The target is a DinB-like domain-containing protein from Chloroflexota.

Target sequence: MSRIDFVTGAPEKYAHLVEALATVATRLRATVEGKRDAELRREPEGAWSAHHVLAHMAVFAQRNGVFIHQMGTMSDPERLPFDEEVETKTWMGKPAASLIDMIEEEIGRTVAFLSHTPDASWGRPGKIRGARRSLRQQVESHGNHMAEHIEQIRTVLATK

Starting nanobody, numbered sequentially along the chain: QVQLVESGGGLVQAGDSLRLSCAASGRGFRSYSMAWFRQAPGKEREFVAAISWNGRSTYYADSVRGRFTISKDNAKNTVNLRMNSLKSEDTAIYYCAALLFFSGSGFDDYDGETYWGQGTQVTVSS

Computed backbone of the complex, before any changes:
């Protein structure tokens, strides 16, 4: 298949952006490996717990995944506002393993979509509250978002 | 949940320096990226500067790069904006913001994921 691109052939120009997303779930599982639920829920002074960060990541894996798909398939879509704090609190009711499974599923859908996205589509526009960005910019932002939160989790779990 | 209070605004002359401070209270300060925005009369609110949650990355609007410096003090729960070589164009209300994420190459949505202070006035006279 000429479109088996997840090794080298996601358009070479954008392959690193897709790879950044594709590794998120594996990196999360490695980061929380061997940690008990109480350790994941501990809130060091002034910081979210690892569990809280996971719930936040799950919300955005879903919301940005949907928006990325819309940007690739619709004309200049807008990501509608939502109450992130309320959604994160709702997801905090789930175990960490369930949150990571959700993140893997949502990001897996996004990666599969992007792996078949032609080069020309990476310039397609979309808006968040009127601020326009390209699909490339949104995918890069999504990957950076996940990576920063993985580092947050590592920091929280290392903090006494 | 985080509450932000800006201070340090005032009336200064062109060429002067000024330091804004933003004190944060509430849970989770160390987990937020922090930013300054400003709004001049009759204009839309615009990005000024941001610093990542761990302090390792900073970002600046082109109009202030080289003149303004953002810093974050996680021990004091504050974020600061040092403003050098002020111009009349810098006159605005400056807002501190706590952001769930800021990517530097583009912005995630500010409204549903952003906590705002009430602002501090900076006026630069020639």
């Amino acid at each position: 298949m000429s479109r088996i691109d997840f090794v080298t052939g996601a358009p070479e120009k954008y392959a690193h952006l897709v790879e950044a997303l594709a590794t998120v779930a594996t990196r999360l599982r490695a980061t929380v490996e061997g940690k008990r639920d109480a350790e994941l829920r501990r809130e060091p002074e002034g910081a979210w717990s690892a569990h809280h960060v996971l719930a936040h990541m799950a919300v955005f894996a879903q919301r940005n995944g949907v928006f990325i798909h819309q940007m690739g398939t619709m004309s200049d879509p807008e990501r509608l506002p939502f109450d992130e704090e309320v959604e994160t609190k709702t997801w905090m009711g789930k175990p960490a393993a369930s949150l990571i499974d959700m993140i893997e599923e949502e990001i897996g859908r996004t990666v599969a979509f992007l792996s078949h996205t032609p080069d020309a589509s990476w310039g397609r526009p979309g808006k968040i509250r009127g601020a326009r960005r390209s699909l490339r910019q949104q995918v890069e932002s999504h990957g950076n978002h996940m990576a920063e939160h993985i580092e947050q989790i590592r920091t929280v779990l290392a903090t006494k | 949940q985080v509450q932000l209070v800006e201070s340090g605004g005032g009336l200064v002359q062109a060429g002067d320096s000024l330091r804004l401070s933003c004190a944060a209270s509430g849970r989770g300060f160390r987990s937020y990226s922090m930013a300054w925005f400003r709004q001049a009369p009759g204009k839309e609110r615009e990005f000024v500067a941001a610093i990542s949650w761990n302090g390792r990355s900073t970002y600046y609007a082109d109009s202030v790069r080289g003149r303004f410096t953002i810093s974050k003090d996680n021990a004091k729960n504050t974020v600061n904006l040092r403003m050098n070589s002020l111009k009349s164009e810098d006159t605005a209300i400056y807002y501190c913001a706590a952001l769930l994420f800021f990517s530097g190459s583009g912005f995630d949505d500010y409204d549903g994921e952003t906590y705002w202070g009430q602002g501090t006035q900076v006026t630069v006279s020639s």

All structures and binding outcomes here are computed predictions, and none has been checked by experiment.

Q: What happens when the starting nanobody takes Trp53→Asn + Asp111→Ser + Glu113→Phe?

A: Predicted affinity decreases sharply, and the complex can no longer be modelled reliably. In CDR2, Trp53 lay against the target's helical Glu151, Gln152 and Thr155, a surface that a small asparagine probably cannot cover. The two CDR3 mutations may also contribute. The starting design remains the incumbent.

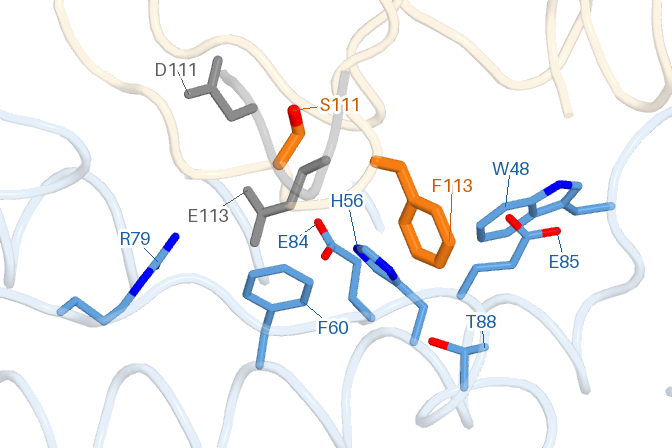
Glu113→Phe and Asp111→Ser near target Arg79, Glu84 and Glu85, with old side chains gray, new ones orange and target residues blue. Dashes in these pictures mark polar contacts in a single prediction; some don't hold up in repeat predictions, and the text doesn't count them.

Q: How does Arg30→Met + Phe101→His fare?

A: Predicted affinity decreases, so both are dropped. In CDR1, Met30 keeps the backbone hydrogen bond to target Gly46 but carries no charge. In CDR3, His101 hydrogen-bonds to target Ser141 and stays against His145, while losing the phenylalanine's packing on Ser141 and Asn144. One polar bond may be poor compensation for that surface.

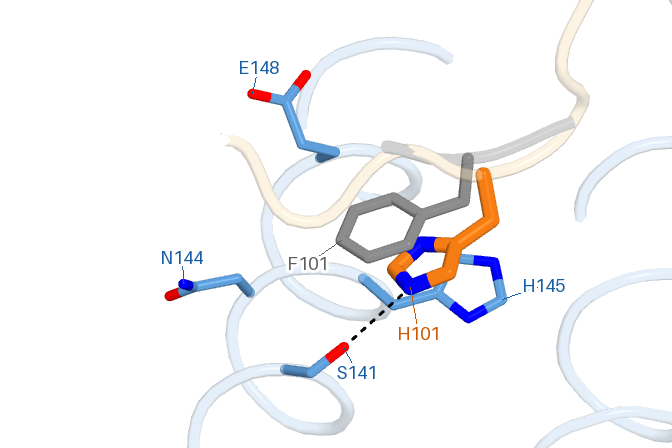
Phe101→His beside target Ser141, Asn144, His145 and Glu148.

Q: What about Gly28→Leu + Leu100→Ile + Asp108→Leu?

A: The incumbent stays, as predicted affinity decreases. Ile100 touches the same target residues as leucine did, Trp48, His56 and Glu84, and Leu108 only grazes target Arg133. The clearer change is in CDR1, where Phe29 and Arg30 lose their backbone bonds to target Gly46. Glycine at 28 may allow a loop shape that leucine resists.

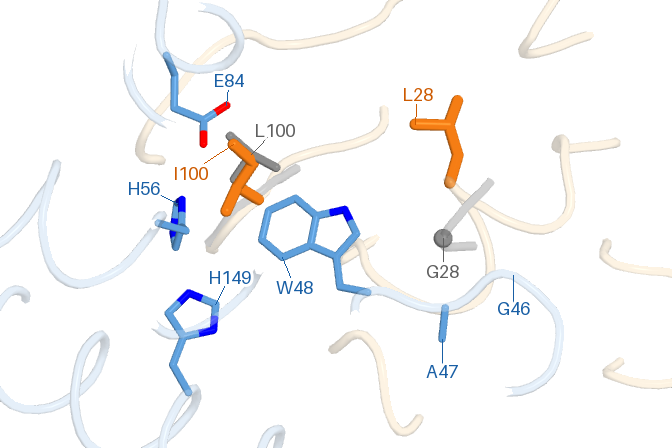
Leu100→Ile and Gly28→Leu near target Gly46, Ala47, Trp48 and His56.

Q: Where does Tyr110→Pro + Glu113→Lys lead, with both mutations in CDR3?

A: Predicted affinity increases, making this the incumbent. Tyr110 had no stable contact, whereas Pro110 rests on target Ile128 and Arg129. Nearby, the binder's Asp109 gains a salt bridge to target Arg79, and its Asp111 packs against Phe82. Proline may stiffen the loop usefully. Lys113 only brushes target Glu84 and Glu85, but removing a negative charge beside them could help too.

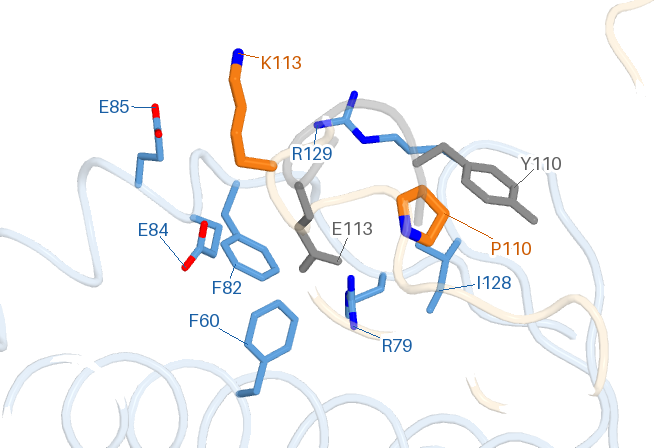
Glu113→Lys and Tyr110→Pro with target Glu84, Glu85, Ile128 and Arg129.

Q: What comes of Phe101→Trp + Ser103→Asp + Ser105→Asp?

A: Predicted affinity is essentially unchanged, and the incumbent stands. Trp101 extends its packing beyond target Asn144 and His145 to Glu148. Asp103 forms a salt bridge with target Arg133 and a hydrogen bond with Ser141, while Asp105 finds no partner. The cost of stripping water from a new charge may offset these gains.

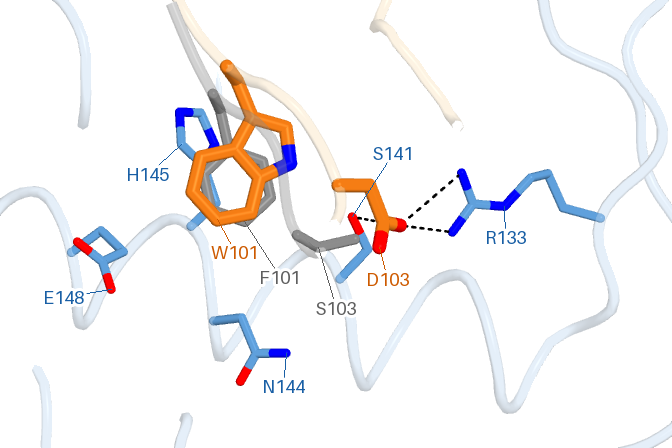
Phe101→Trp and Ser103→Asp near target Arg133, Ser141, Asn144 and His145.

Q: And Leu100→Tyr + Phe101→Gln + Asp111→Phe?

A: These bring a decrease in predicted affinity and are discarded. Tyr100 adds a hydrogen bond to target Glu84, and Gln101 shifts from target Asn144 toward Glu148. Asp111 had salt bridges to target Arg79 and Arg129, but Phe111 settles elsewhere, among Phe60, Asn64, Ser141, His142 and His145. The binder's Asp109 loses its bridge to Arg79 as well, so the new packing probably fails to repay the lost charge pairs.

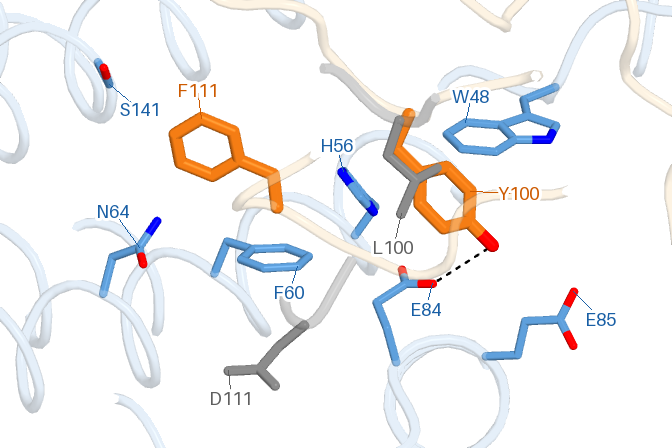
Asp111→Phe and Leu100→Tyr near target Trp48, His56, Phe60 and Glu84, with the old binder laid onto the new pose.

Q: What does Arg30→Asn + Phe107→Leu do?

A: Predicted affinity decreases, and neither is kept. The mutated residues' own contacts do not explain why: Asn30 holds target Glu45, Gly46 and Ala47 as arginine did, and CDR3 position 107 has no lasting contact either way. However, the binder's Phe29 comes off target Gly46 and its Tyr32 off Trp48, suggesting a looser CDR1.

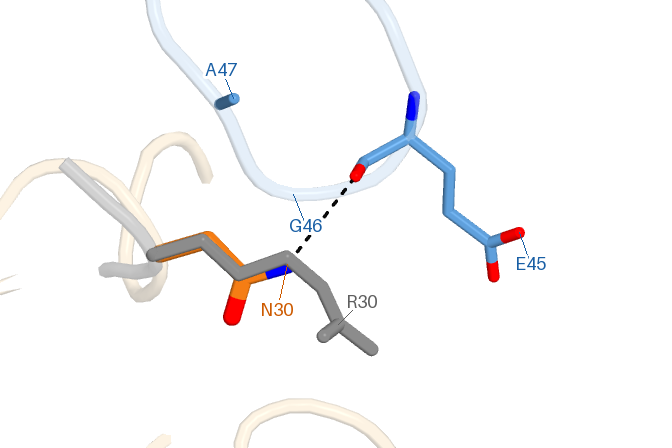
Arg30→Asn beside target Glu45, Gly46 and Ala47.

Q: Suppose the incumbent takes Phe101→Trp + Ser105→Asp + Asp108→Thr?

A: An increase in predicted affinity makes this the new incumbent. Trp101 lies on target Ser141 and His145, and Asp105 now forms a salt bridge with Arg133. Thr108 has no steady partner, but its neighbor Phe107 comes to rest on target Ile128. The fifth round shared two of these mutations, so the difference lies in keeping Ser103, introducing Thr108, or both. Perhaps fewer nearby acids leave Asp105 free to pair with the arginine.

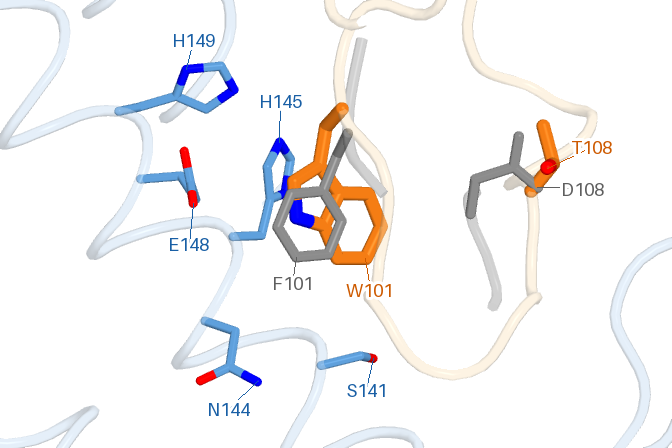
Phe101→Trp and Asp108→Thr, with target Ser141, Asn144, His145 and Glu148.

Q: What follows from Leu100→Ser + Asp109→Ala?

A: Predicted affinity holds about level, so the incumbent is retained. Ser100 trades packing on target Trp48 and His56 for a hydrogen bond to Glu84. Ala109 gives up target Phe60 and the Arg79 salt bridge, and the binder's Asp105 and Phe107 lose contacts too. New bonds from the backbone of binder residues 111 and 112 to target Arg79 and Arg129 may compensate.

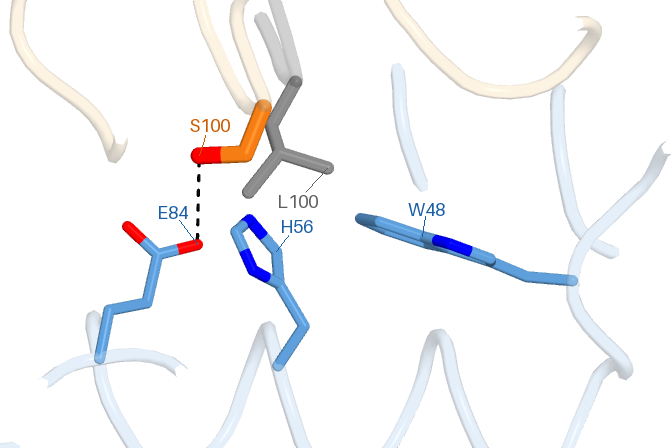
Leu100→Ser near target Trp48, His56 and Glu84.

Q: How about Arg30→Ala + Pro110→Gln?

A: The decrease in predicted affinity is large, and the pair is rejected. Ala30 keeps its backbone bond to target Gly46 but lets go of Glu45 and Ala47, while the binder's Phe29 and Ser31 also lose hydrogen bonds. Gln110 leaves target Ile128 and hardly reaches Arg129. CDR1 and CDR3 both lose contacts, so either mutation could be responsible.

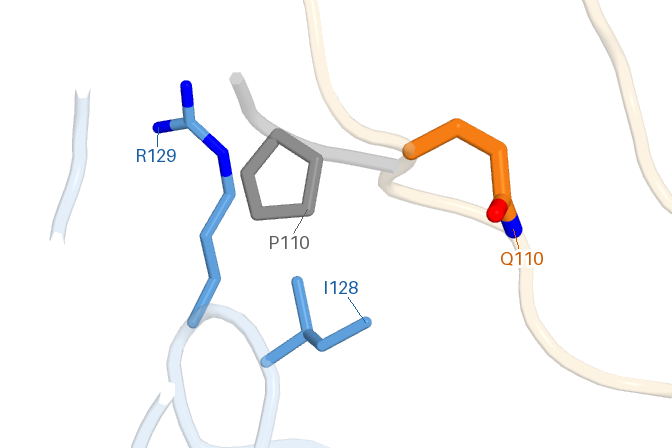
Pro110→Gln beside target Ile128 and Arg129.

Q: What is the effect of Arg30→Lys + Tyr32→Arg in CDR1?

A: Predicted affinity increases, and both are carried forward. Lys30 preserves arginine's charge and its contacts with target Glu45, Gly46 and Ala47. Arg32 still packs against target Trp48 and adds a salt bridge to Glu85. That seems the likelier source of the gain, since its long chain can lie along a ring while its tip reaches an acid. The binder's Gly28 also gains a backbone bond to target Gly46, and its Leu100 reaches Phe60.

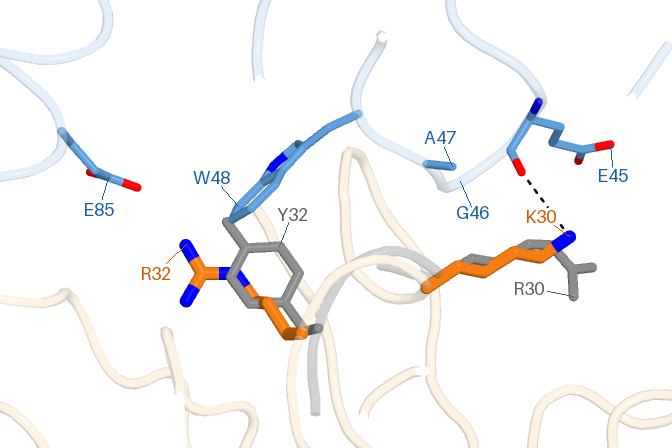
Arg30→Lys and Tyr32→Arg with target Glu45, Gly46, Trp48 and Glu85.

Q: How does the design respond to Arg27→Lys + Phe29→Leu + Asn54→Ser?

A: Predicted affinity decreases steeply, leaving the incumbent in place. Lys27 fails to keep arginine's salt bridge with target Glu43, and Leu29 retains the backbone bond to Gly46 without the packing. The binder's Gly28, Lys30 and Arg32 each lose a contact too. Asn54 in CDR2 only skimmed target Glu151, so the damage probably lies in CDR1, conservative though those mutations look.

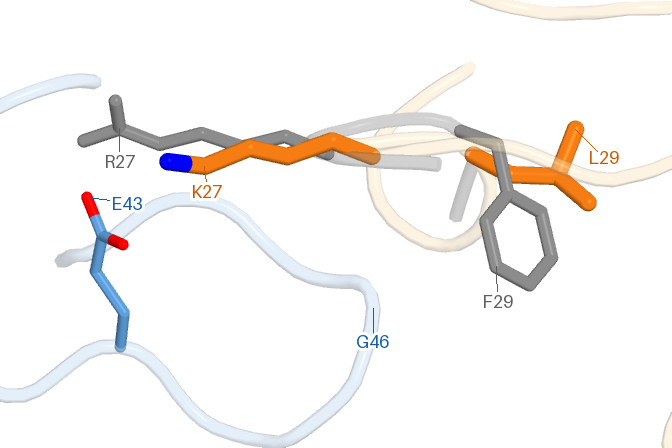
Arg27→Lys and Phe29→Leu beside target Glu43 and Gly46.

Q: What happens with Phe107→Leu + Gly112→Arg + Tyr115→Val in CDR3?

A: There is a large decrease in predicted affinity, and the set is dropped. No dependable pose emerges, so only the old contacts offer clues. Phe107 covered target Ile128, Ala131 and Arg133, and Tyr115 hydrogen-bonded to Glu85, which valine's side chain cannot do. Arginine may also be too bulky where Gly112 sat near target Glu84.

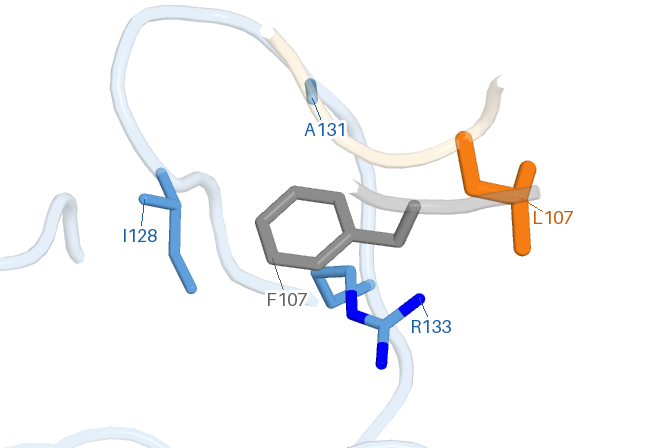
Phe107→Leu near target Ile128, Ala131 and Arg133, with the variant laid onto the earlier design's pose.

Q: What do Lys30→Phe + Arg56→Pro + Phe107→Tyr produce?

A: Predicted affinity decreases markedly, and the incumbent remains. Phe30 barely meets the target's Glu45 to Ala47 loop, and binder residues 28 to 30 all lose their backbone bonds to Gly46. An aromatic ring seems ill suited to this spot. Tyr107 holds only target Arg133, while Pro56 in CDR2 loses a faint contact with Glu151.

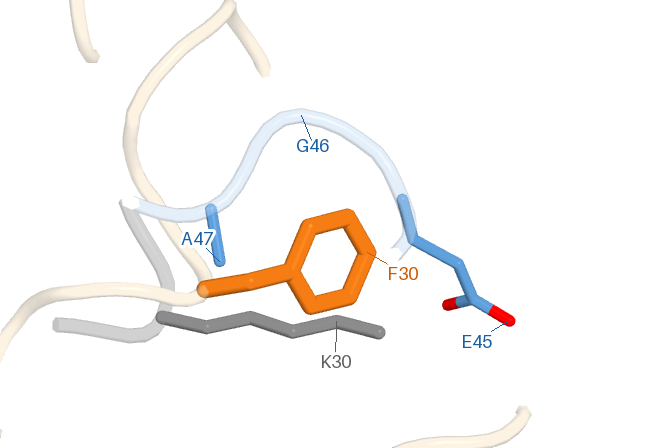
Lys30→Phe beside target Glu45, Gly46 and Ala47.

Q: And Arg56→Leu + Phe107→Tyr + Gly112→Ala?

A: These are not kept, because predicted affinity decreases. Tyr107 again loses target Ile128 and Ala131, suggesting that its hydroxyl suits this nonpolar patch poorly. Leu56 makes no stable contact. Ala112 grazes target Phe60 and Glu84, while its neighbor Asp111 loses a backbone bond to Glu84, so even a methyl group may disturb the loop here.

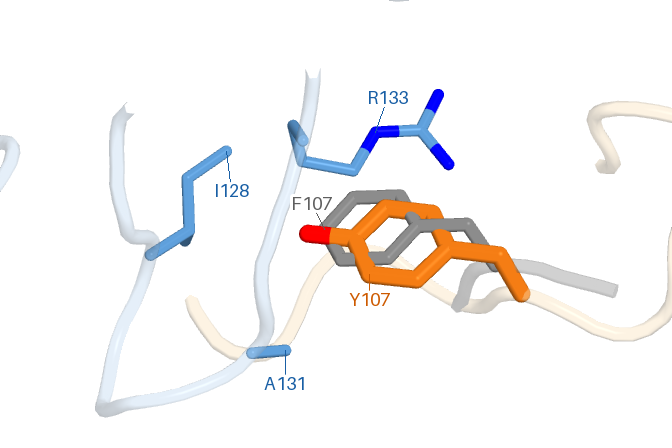
Phe107→Tyr beside target Ile128, Ala131 and Arg133.

Q: What results from Arg32→Tyr + Ser103→Asp?

A: Predicted affinity decreases, and the incumbent holds. Asp103 again bonds to target Arg133 and Ser141. Tyr32 stays on target Trp48 but cannot form the Glu85 salt bridge, and the contacts that binder Gly28 and Leu100 gained in the eleventh round disappear. This supports a role for Arg32, although Asp103 may have a cost of its own.

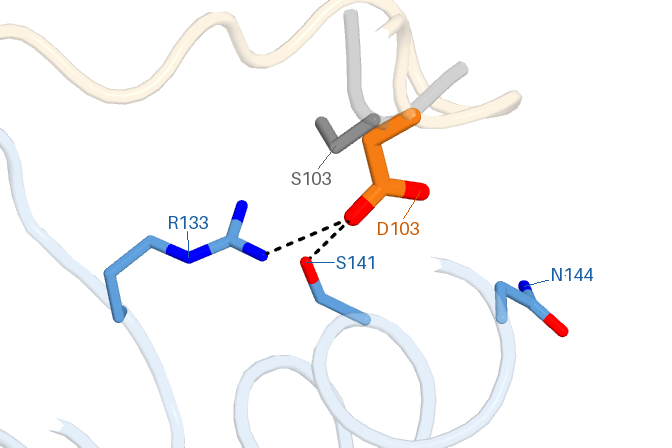
Ser103→Asp near target Arg133, Ser141 and Asn144.

The best design overall comes from the eleventh round and carries Arg30→Lys + Tyr32→Arg + Phe101→Trp + Ser105→Asp + Asp108→Thr + Tyr110→Pro + Glu113→Lys. Its predicted affinity is far above the start's, and its interface is modelled with confidence.

Final sequence: QVQLVESGGGLVQAGDSLRLSCAASGRGFKSRSMAWFRQAPGKEREFVAAISWNGRSTYYADSVRGRFTISKDNAKNTVNLRMNSLKSEDTAIYYCAALLWFSGDGFTDPDGKTYWGQGTQVTVSS

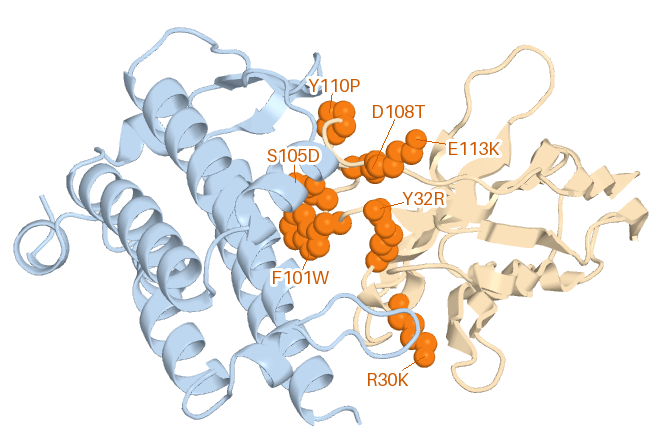
The whole final complex, with the target pale blue, the binder pale orange and side chains that differ from the start as orange spheres.

What, then, does this target want? Mutations always came in groups, so individual preferences are inferences. In CDR1, the predictions favor a backbone fitted closely to target Gly46, supported by Gly28 and Phe29. They also favor long, positive side chains: Arg27 for target Glu43, lysine or arginine at 30 beside Glu45, and Arg32 for Trp48 and Glu85.

Aromatic rings are favored at binder positions 53 and 101, where tryptophans cover the target's helical surface from Ser141 to Thr155. Phe107 and Pro110 suit the patch around target Ile128. The binder's Asp105 and Asp111 pair with target Arg133, Arg79 and Arg129, while its Tyr115 bonds to Glu85 and its Lys113 lies against the same acid. Binder Leu100 and Asp109 add contacts but could be replaced together with little predicted change.

The predictions weigh against side chains at binder positions 28 and 112, uncharged residues at 30, smaller polar residues at 53 and 101, tyrosine at 107 and loss of the acid at 111. An added salt bridge is not enough by itself, since neither variant carrying Asp103 improves predicted affinity.